# Side-chain substitutions in a minibinder for a fungal protein

The target is an NAD(P)-binding domain-containing protein from Basidiomycota.

Target sequence: MASASLSIFVVGGHGKVALHFTRLAAARGHKVFSLIRQPEHASDLPTGSSPDAVQPVIASLEQSSVSDLASLFTKYSSNVILFSAGAGGKGGVERTKAVDEQGAIKVFDAIEQSGIAKTQDFRRFLLVSAIDVRDKTKPPPSWYQKADLERSEKTRSAIGAYMDAKYAADKNLSGRSTFPWFVLRPGGLLDEPATGKVALGVHQSLVHSIPREDVAATLLEIAQLPKGQADGLMLDLLAGDKDIPTSVKEAVERGRTDFER

Starting minibinder: GELTVLELLEEAFDLFMEVYQEIKSRNENEGVSEERKERWKELIEEAQNFAIEVYDFAYLGEDDGTEEDAREMIEDFMEFVRDIREEVR

Here is the predicted structure of the unmutated complex.
Amino acid sequence: MASASLSIFVVGGHGKVALHFTRLAAARGHKVFSLIRQPEHASDLPTGSSPDAVQPVIASLEQSSVSDLASLFTKYSSNVILFSAGAGGKGGVERTKAVDEQGAIKVFDAIEQSGIAKTQDFRRFLLVSAIDVRDKTKPPPSWYQKADLERSEKTRSAIGAYMDAKYAADKNLSGRSTFPWFVLRPGGLLDEPATGKVALGVHQSLVHSIPREDVAATLLEIAQLPKGQADGLMLDLLAGDKDIPTSVKEAVERGRTDFER
Amino acid sequence: GELTVLELLEEAFDLFMEVYQEIKSRNENEGVSEERKERWKELIEEAQNFAIEVYDFAYLGEDDGTEEDAREMIEDFMEFVRDIREEVR
């Protein structure tokens, strides 16, 4: 009874982090509804202990209306909605704006329009952003060391427009109070084996990385938190020395958030 | 190369940063025609779009691809950036 099954709706279901998340969630007995654009990608989705543990939802985030998405959240009685979508290596800046910024905002609007957040069983929305996503018109954070500043400037020279799209989504979400949300901001993603140990918090260095599976495991730990926990936090996630359940518990208890800086 | 994909991407962004700064310096300190400034701006914007595609493919991983595919994309990006550098000189 304490481990009741969740209905988890994943936007961007074919992404590498999302695939790890889906596998881990299904292994814990949750139902996952995975939004994917291409029907042929359905065979890449993990399976669970029953044939309906992981279900593809074939739709285009870009082409779907707010009402279409709202109907899906209601149809599947979503307890948790995860946004882990990205442009996927094609279309450059324009595709990033369409998916990472406009697509995210469409999902925010759909959550509000659906009314799902007013139901007793809705727990939270989770947004996957990135470390160093911030207002480019302001000075860098005061805790950045020389290596952090150099990394930030280099990254932004090449993909600043990507970072701007992520910031626009984070900023829009930060102004919403009608549903509970949490933003995870991972550092450099690795395809290395999971360690089960992370650093979750604020004021962290940019120069560290994290296995994708540890990002997914952290997202699942946060997704499973009782209703009312972790609301309105934006936290950096890197490889570290503390186990994921402890890291999440302590970060939530501290209640610090890094968005304003 | 024997570098990891992440290390190779870091090298590619180092190279881009060098070229980006060189163009900025030349635009500020030399008598570059408005036609050449516009051409170089277009090349930089194209490289930035390419960098985002490489970053999404190699780093974010929403599309299937091998480690070798990622290395090839990063190498192609670096070659594009080297071509810009030769045009500026």

All structures and binding outcomes here are computed predictions, not measurements from an assay.

1. Swap in E10K and the binder is predicted to end up weaker than the template, the best design so far, which for now is the starting sequence. Glu10, in the binder's first helix, forms salt bridges with the target's Arg151 and Lys154. Lysine loses both and only grazes Lys154, probably because this positive patch repels it.

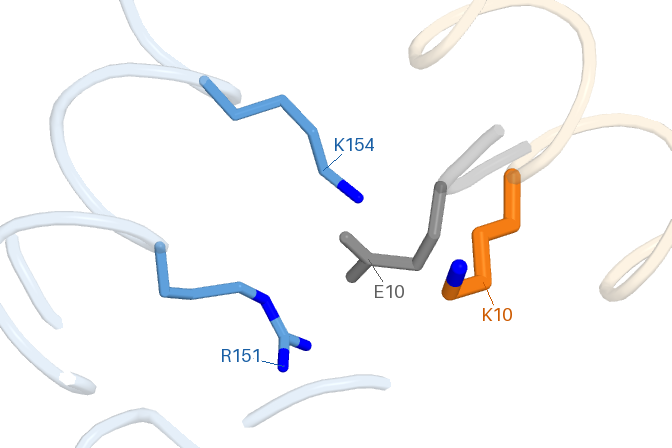
E10K beside target Arg151 and Lys154, with the old side chain gray, the new one orange and target residues blue. Each close-up shows one of several predicted models, with close polar atoms joined by dashes; the text counts only contacts that most of the models share.

2. With E53M, predicted affinity stays about where it was, and the template is unchanged. Glu53, in the binder's second helix, lies against target Gly89 and Lys90 and hydrogen bonds to the Gly91 backbone. Methionine exchanges that bond for contact with Gly92, apparently an even trade.

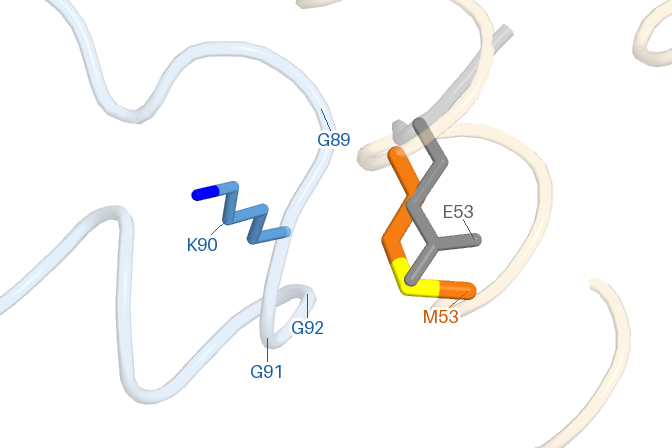
E53M at the target loop from Gly89 to Gly92.

3. Modelled binding with D14W/I52W/E53W worsens sharply. In the template, Asp14 pairs with target Lys154, Ile52 nestles among Gly92, Val93, Ile159 and Tyr162, and Glu53 meets the glycine-rich loop. The variant cannot be placed reliably on the target. Three tryptophans may be too bulky, but none can be blamed individually.

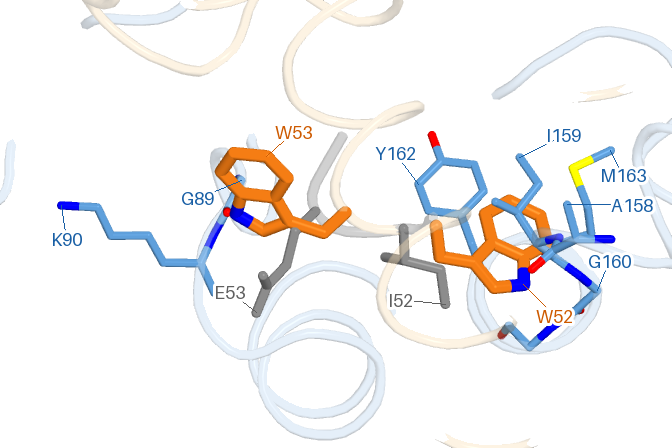
I52W and E53W laid onto the template's pose, near target Gly89, Lys90 and Ala158 to Met163.

4. Compared with the template, the binder carrying E10L shows a gain in predicted affinity and becomes the new template. Leucine gives up the salt bridges to target Arg151 and Lys154 and rests against those residues instead. Both have long hydrocarbon stems beneath their charged tips, and covering these may be worth more than exposed ion pairs.

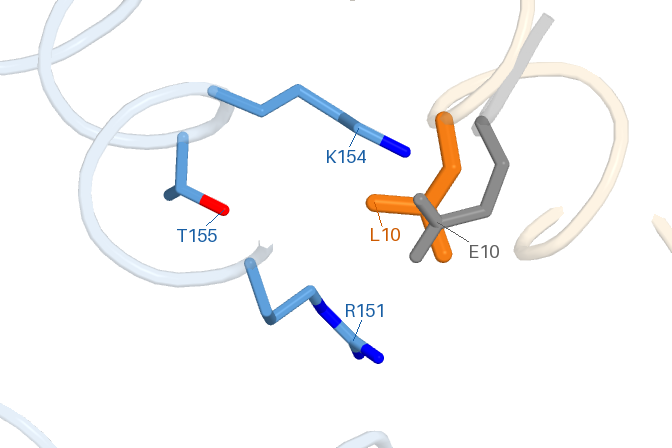
E10L beside target Arg151, Lys154 and Thr155.

5. Swap in D56N and the result is a stronger predicted binder, so the substitution is carried forward. Asp56, in the second helix, touches target Gly88. Asparagine keeps that contact, adds Ala87 and hydrogen bonds to Thr96, while binder Asp63 gains contacts with target Gly88 and Gly89. A neutral amide can donate hydrogen bonds and is easier to bury than a carboxylate, which may suit this loop.

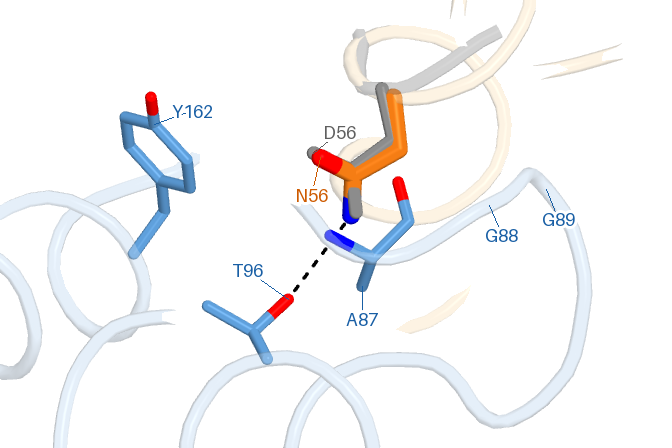
D56N among target Ala87, Gly88, Gly89, Thr96 and Tyr162.

6. With F13E/F16G/Y59L, computed affinity falls steeply. The template's first-helix Phe13 and Phe16 cover the target helix around Ala158, while its second-helix Tyr59 hydrogen bonds to the backbone of target Gly187 and Leu189. No trustworthy complex emerges for the variant. Stripping away aromatic packing is a plausible cause, though the three effects cannot be separated.

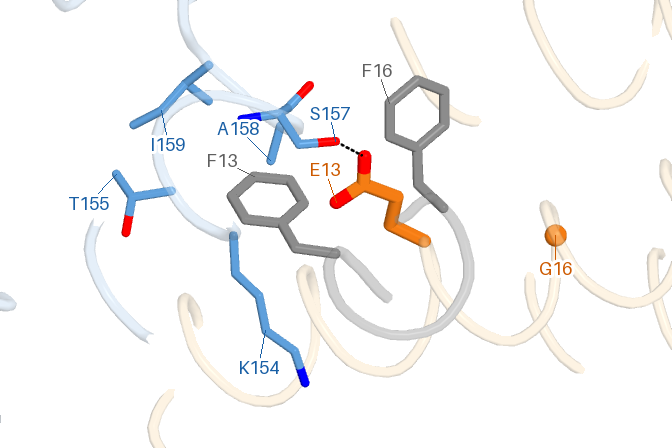
F13E and F16G facing target Lys154, Thr155, Ser157, Ala158 and Ile159.

7. Binding with L10K is predicted to worsen greatly. Where leucine rested against target Arg151, lysine brings a second positive charge, and binder Leu6, Phe13 and Asp14 each lose a contact too. As in the first variant, repulsion is the likely explanation.

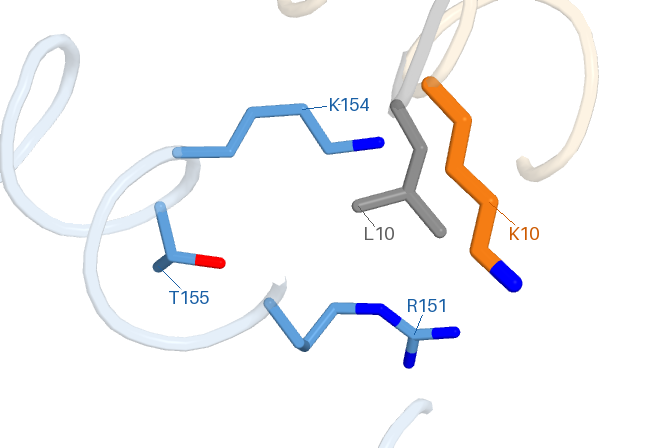
L10K near target Arg151, Lys154 and Thr155.

8. Relative to the template, the binder carrying T4I/I52H/Y59W shows a loss of predicted affinity. Binder loop position 4 hardly reaches the target with either residue. His52 keeps isoleucine's neighbours and adds hydrogen bonds to the backbone of target Ala161 and Tyr162. However, Trp59 lacks tyrosine's bonds to target Gly187 and Leu189, and binder Glu53 loses its bonds to the glycine-rich loop. These losses may outweigh the additions.

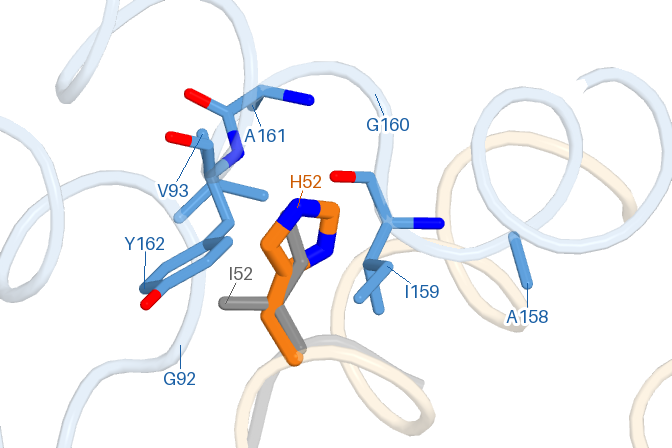
I52H between target Gly92, Val93 and the stretch from Ala158 to Tyr162.

9. Swap in D14L/A51G/D64N and the modelled binder ends up much weaker. Leu14 cannot keep the salt bridge to target Lys154, Gly51 loses alanine's contact with target Ala158, and loop residue Asn64 drops a hydrogen bond to target His41. Glycine may also loosen the second helix, but any of the three could contribute.

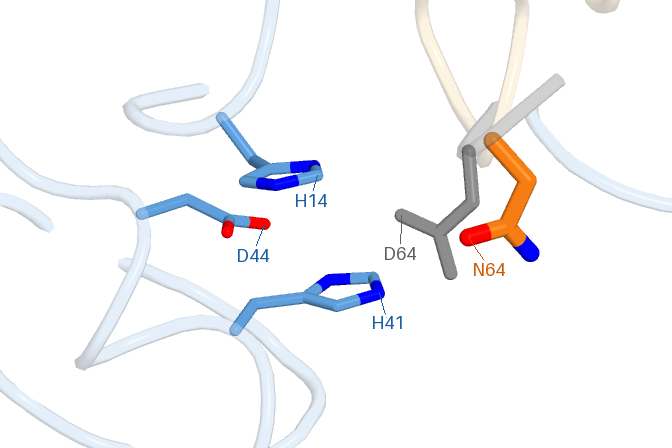
D64N near target His14, His41 and Asp44.

10. With M17Y, predicted affinity rises, and this variant becomes the template. Like methionine, the first-helix tyrosine lies across target Glu153, Lys154 and Ser157, but it also hydrogen bonds to Glu153. Binder Asp14 gains a salt bridge to target Arg151 and binder Tyr20 reaches Ser157, although some packing against Lys154 is lost. A ring with a polar tip seems well matched to this polar surface.

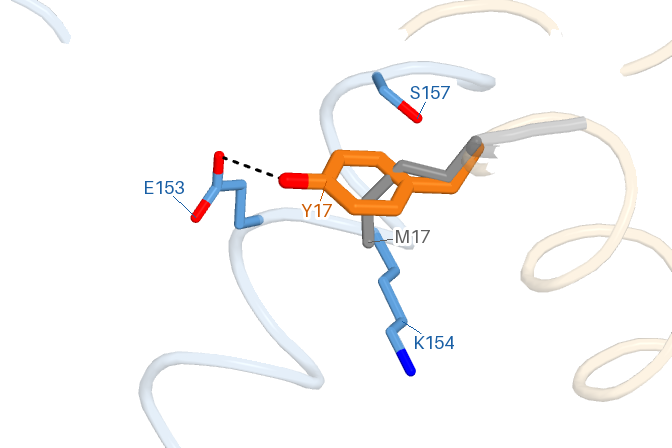
M17Y against target Glu153, Lys154 and Ser157.

11. Computed binding with A51W worsens by a wide margin. Both side chains touch target Ala158, but with tryptophan, binder Leu6, Leu10 and Phe13 lose their contacts with target Gly188, Arg151 and Ile159, respectively. New contacts appear elsewhere, suggesting that the large ring shifts the binder out of a close fit.

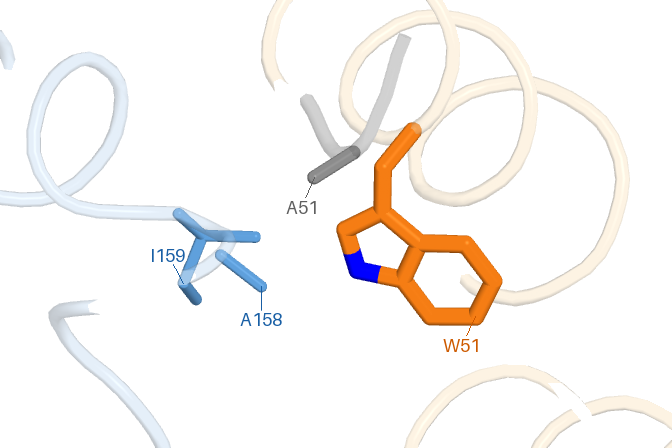
A51W opposite target Ala158 and Ile159.

12. Against the template, the binder carrying L10D/N49D/Y59M shows essentially no change in predicted affinity and is set aside. Asp10 forms a salt bridge with target Arg151 as binder Asp14 loses its own, and Asp49 still bonds to target Val93. Met59 retains only the bond from its backbone to target Arg212. Gains and losses may cancel, or each may be small.

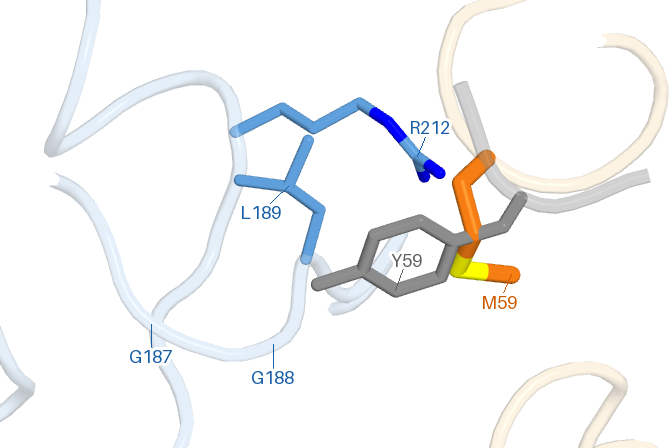
Y59M beside target Gly187, Gly188, Leu189 and Arg212.

13. Swap in N49D alone and the variant is expected to bind much like the template, which keeps its asparagine. Either residue at this second-helix position touches target Gly92 and hydrogen bonds to the Val93 backbone, so the added charge appears to matter little.

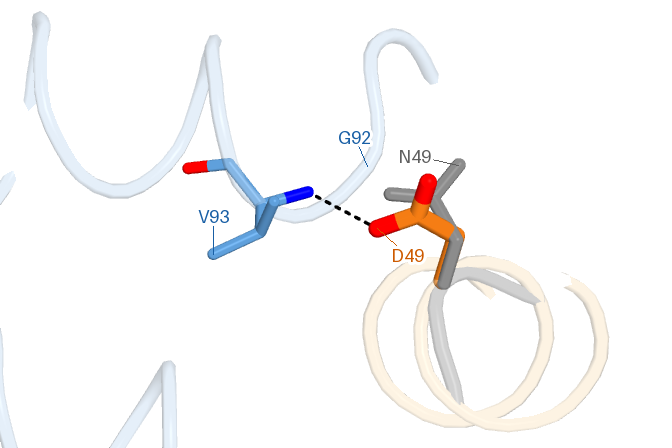
N49D next to target Gly92 and Val93.

14. With D63P, modelled affinity stays level, and the substitution is not kept. Asp63, in the loop after the binder's second helix, touches target Gly88 and bonds to the Gly89 backbone. Proline instead meets target His14 and Leu19, which may make up for the lost contacts.

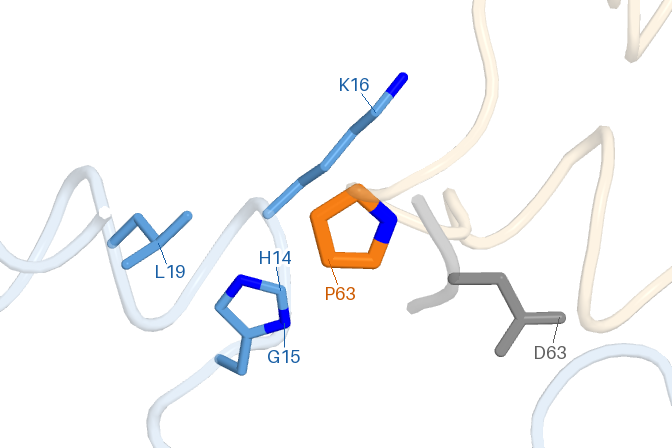
D63P with the old binder laid onto the new pose, near target His14, Gly15, Lys16 and Leu19.

15. Predicted binding with F16W holds, and Phe16 stays in the template. Tryptophan covers the same target residues, Ser157 and Ala158, and adds a hydrogen bond to the Ser157 backbone. There seems to be room for a larger ring, but the contacts do not explain why the extra bond brings no gain.

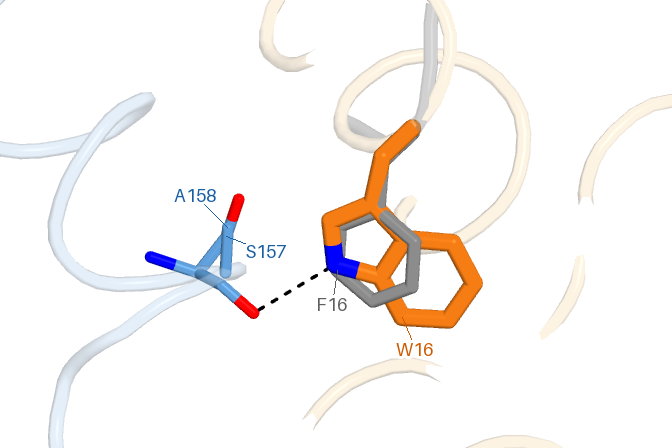
F16W over target Ser157 and Ala158.

16. Compared with the template, the binder carrying L6F/Q48D/L60V shows a large loss of predicted affinity. In the first helix, Phe6 meets target Ser209 in place of Leu190. In the second, Asp48 loses glutamine's bond to the target's Ser157 backbone, and Val60 touches Gly86 instead of Tyr162. Binder Ile52 also loses Tyr162, so uncovering that ring may contribute, though no substitution is tested alone.

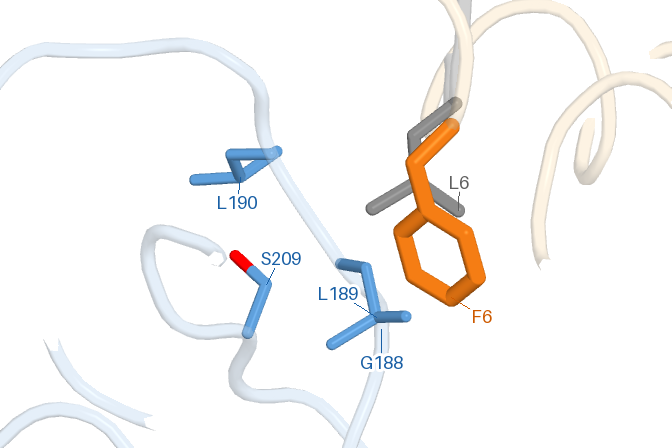
L6F among target Gly188, Leu189, Leu190 and Ser209.

17. Swap in Y59Q/E62D/D64G and the binder is predicted to end up stronger, so all three are kept. Gln59 preserves hydrogen bonds to target Leu189 and Arg212. In the binder's loop, Asp62 still holds target Gly86 and adds a bond from its own backbone to His14. Gly64 gives up the bond to target His41 but removes a negative charge near target Asp44. Relieving that repulsion may help, although the gain belongs to the set, and it comes despite binder Asp14 losing its salt bridge to Lys154.

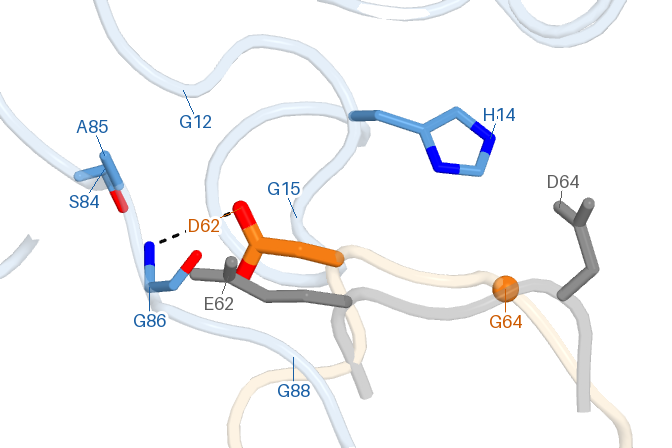
E62D and D64G near target Gly12, His14, Gly15 and Ser84 to Gly86.

The best design overall is variant 17, which carries E10L/M17Y/D56N/Y59Q/E62D/D64G. It is predicted to bind far better than the starting sequence, with a confidently modelled interface.

Final sequence: GELTVLELLLEAFDLFYEVYQEIKSRNENEGVSEERKERWKELIEEAQNFAIEVYNFAQLGDDGGTEEDAREMIEDFMEFVRDIREEVR

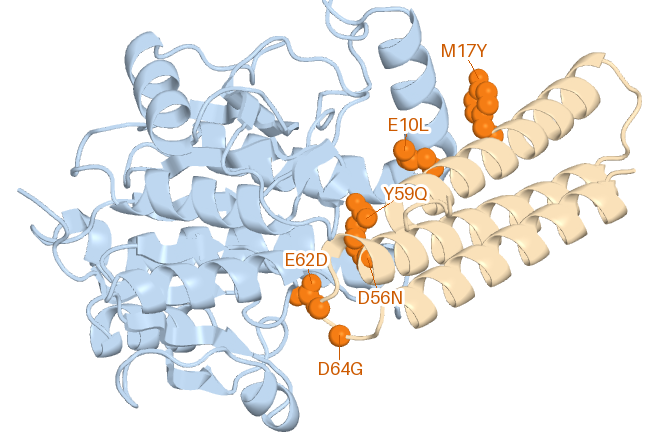
The final complex, with the target pale blue, the binder pale orange and side chains that differ from the start as orange spheres.

Along the target helix from Arg151 to Tyr162, the predictions favor a largely hydrophobic binder face: leucine at 10, aromatic rings at 13 and 16, a hydrogen-bonding tyrosine at 17, a small alanine at 51 and isoleucine at 52. Binder Leu6, Tyr55 and Leu60 extend that face, though their support, like that for Phe13 and Ile52, comes only from contacts or combined substitutions. Near the target's glycine-rich loops and exposed backbone, the predictions favor compact polar groups: asparagine at binder position 56 and, as a set, Gln59, Asp62 and Gly64. Binder positions 16, 49, 53 and 63 tolerate the single substitutions tried. The predictions argue against positive charge at 10, bulk at 51, several tryptophans added at once, and removing the aromatic residues at 13, 16 and 59 together.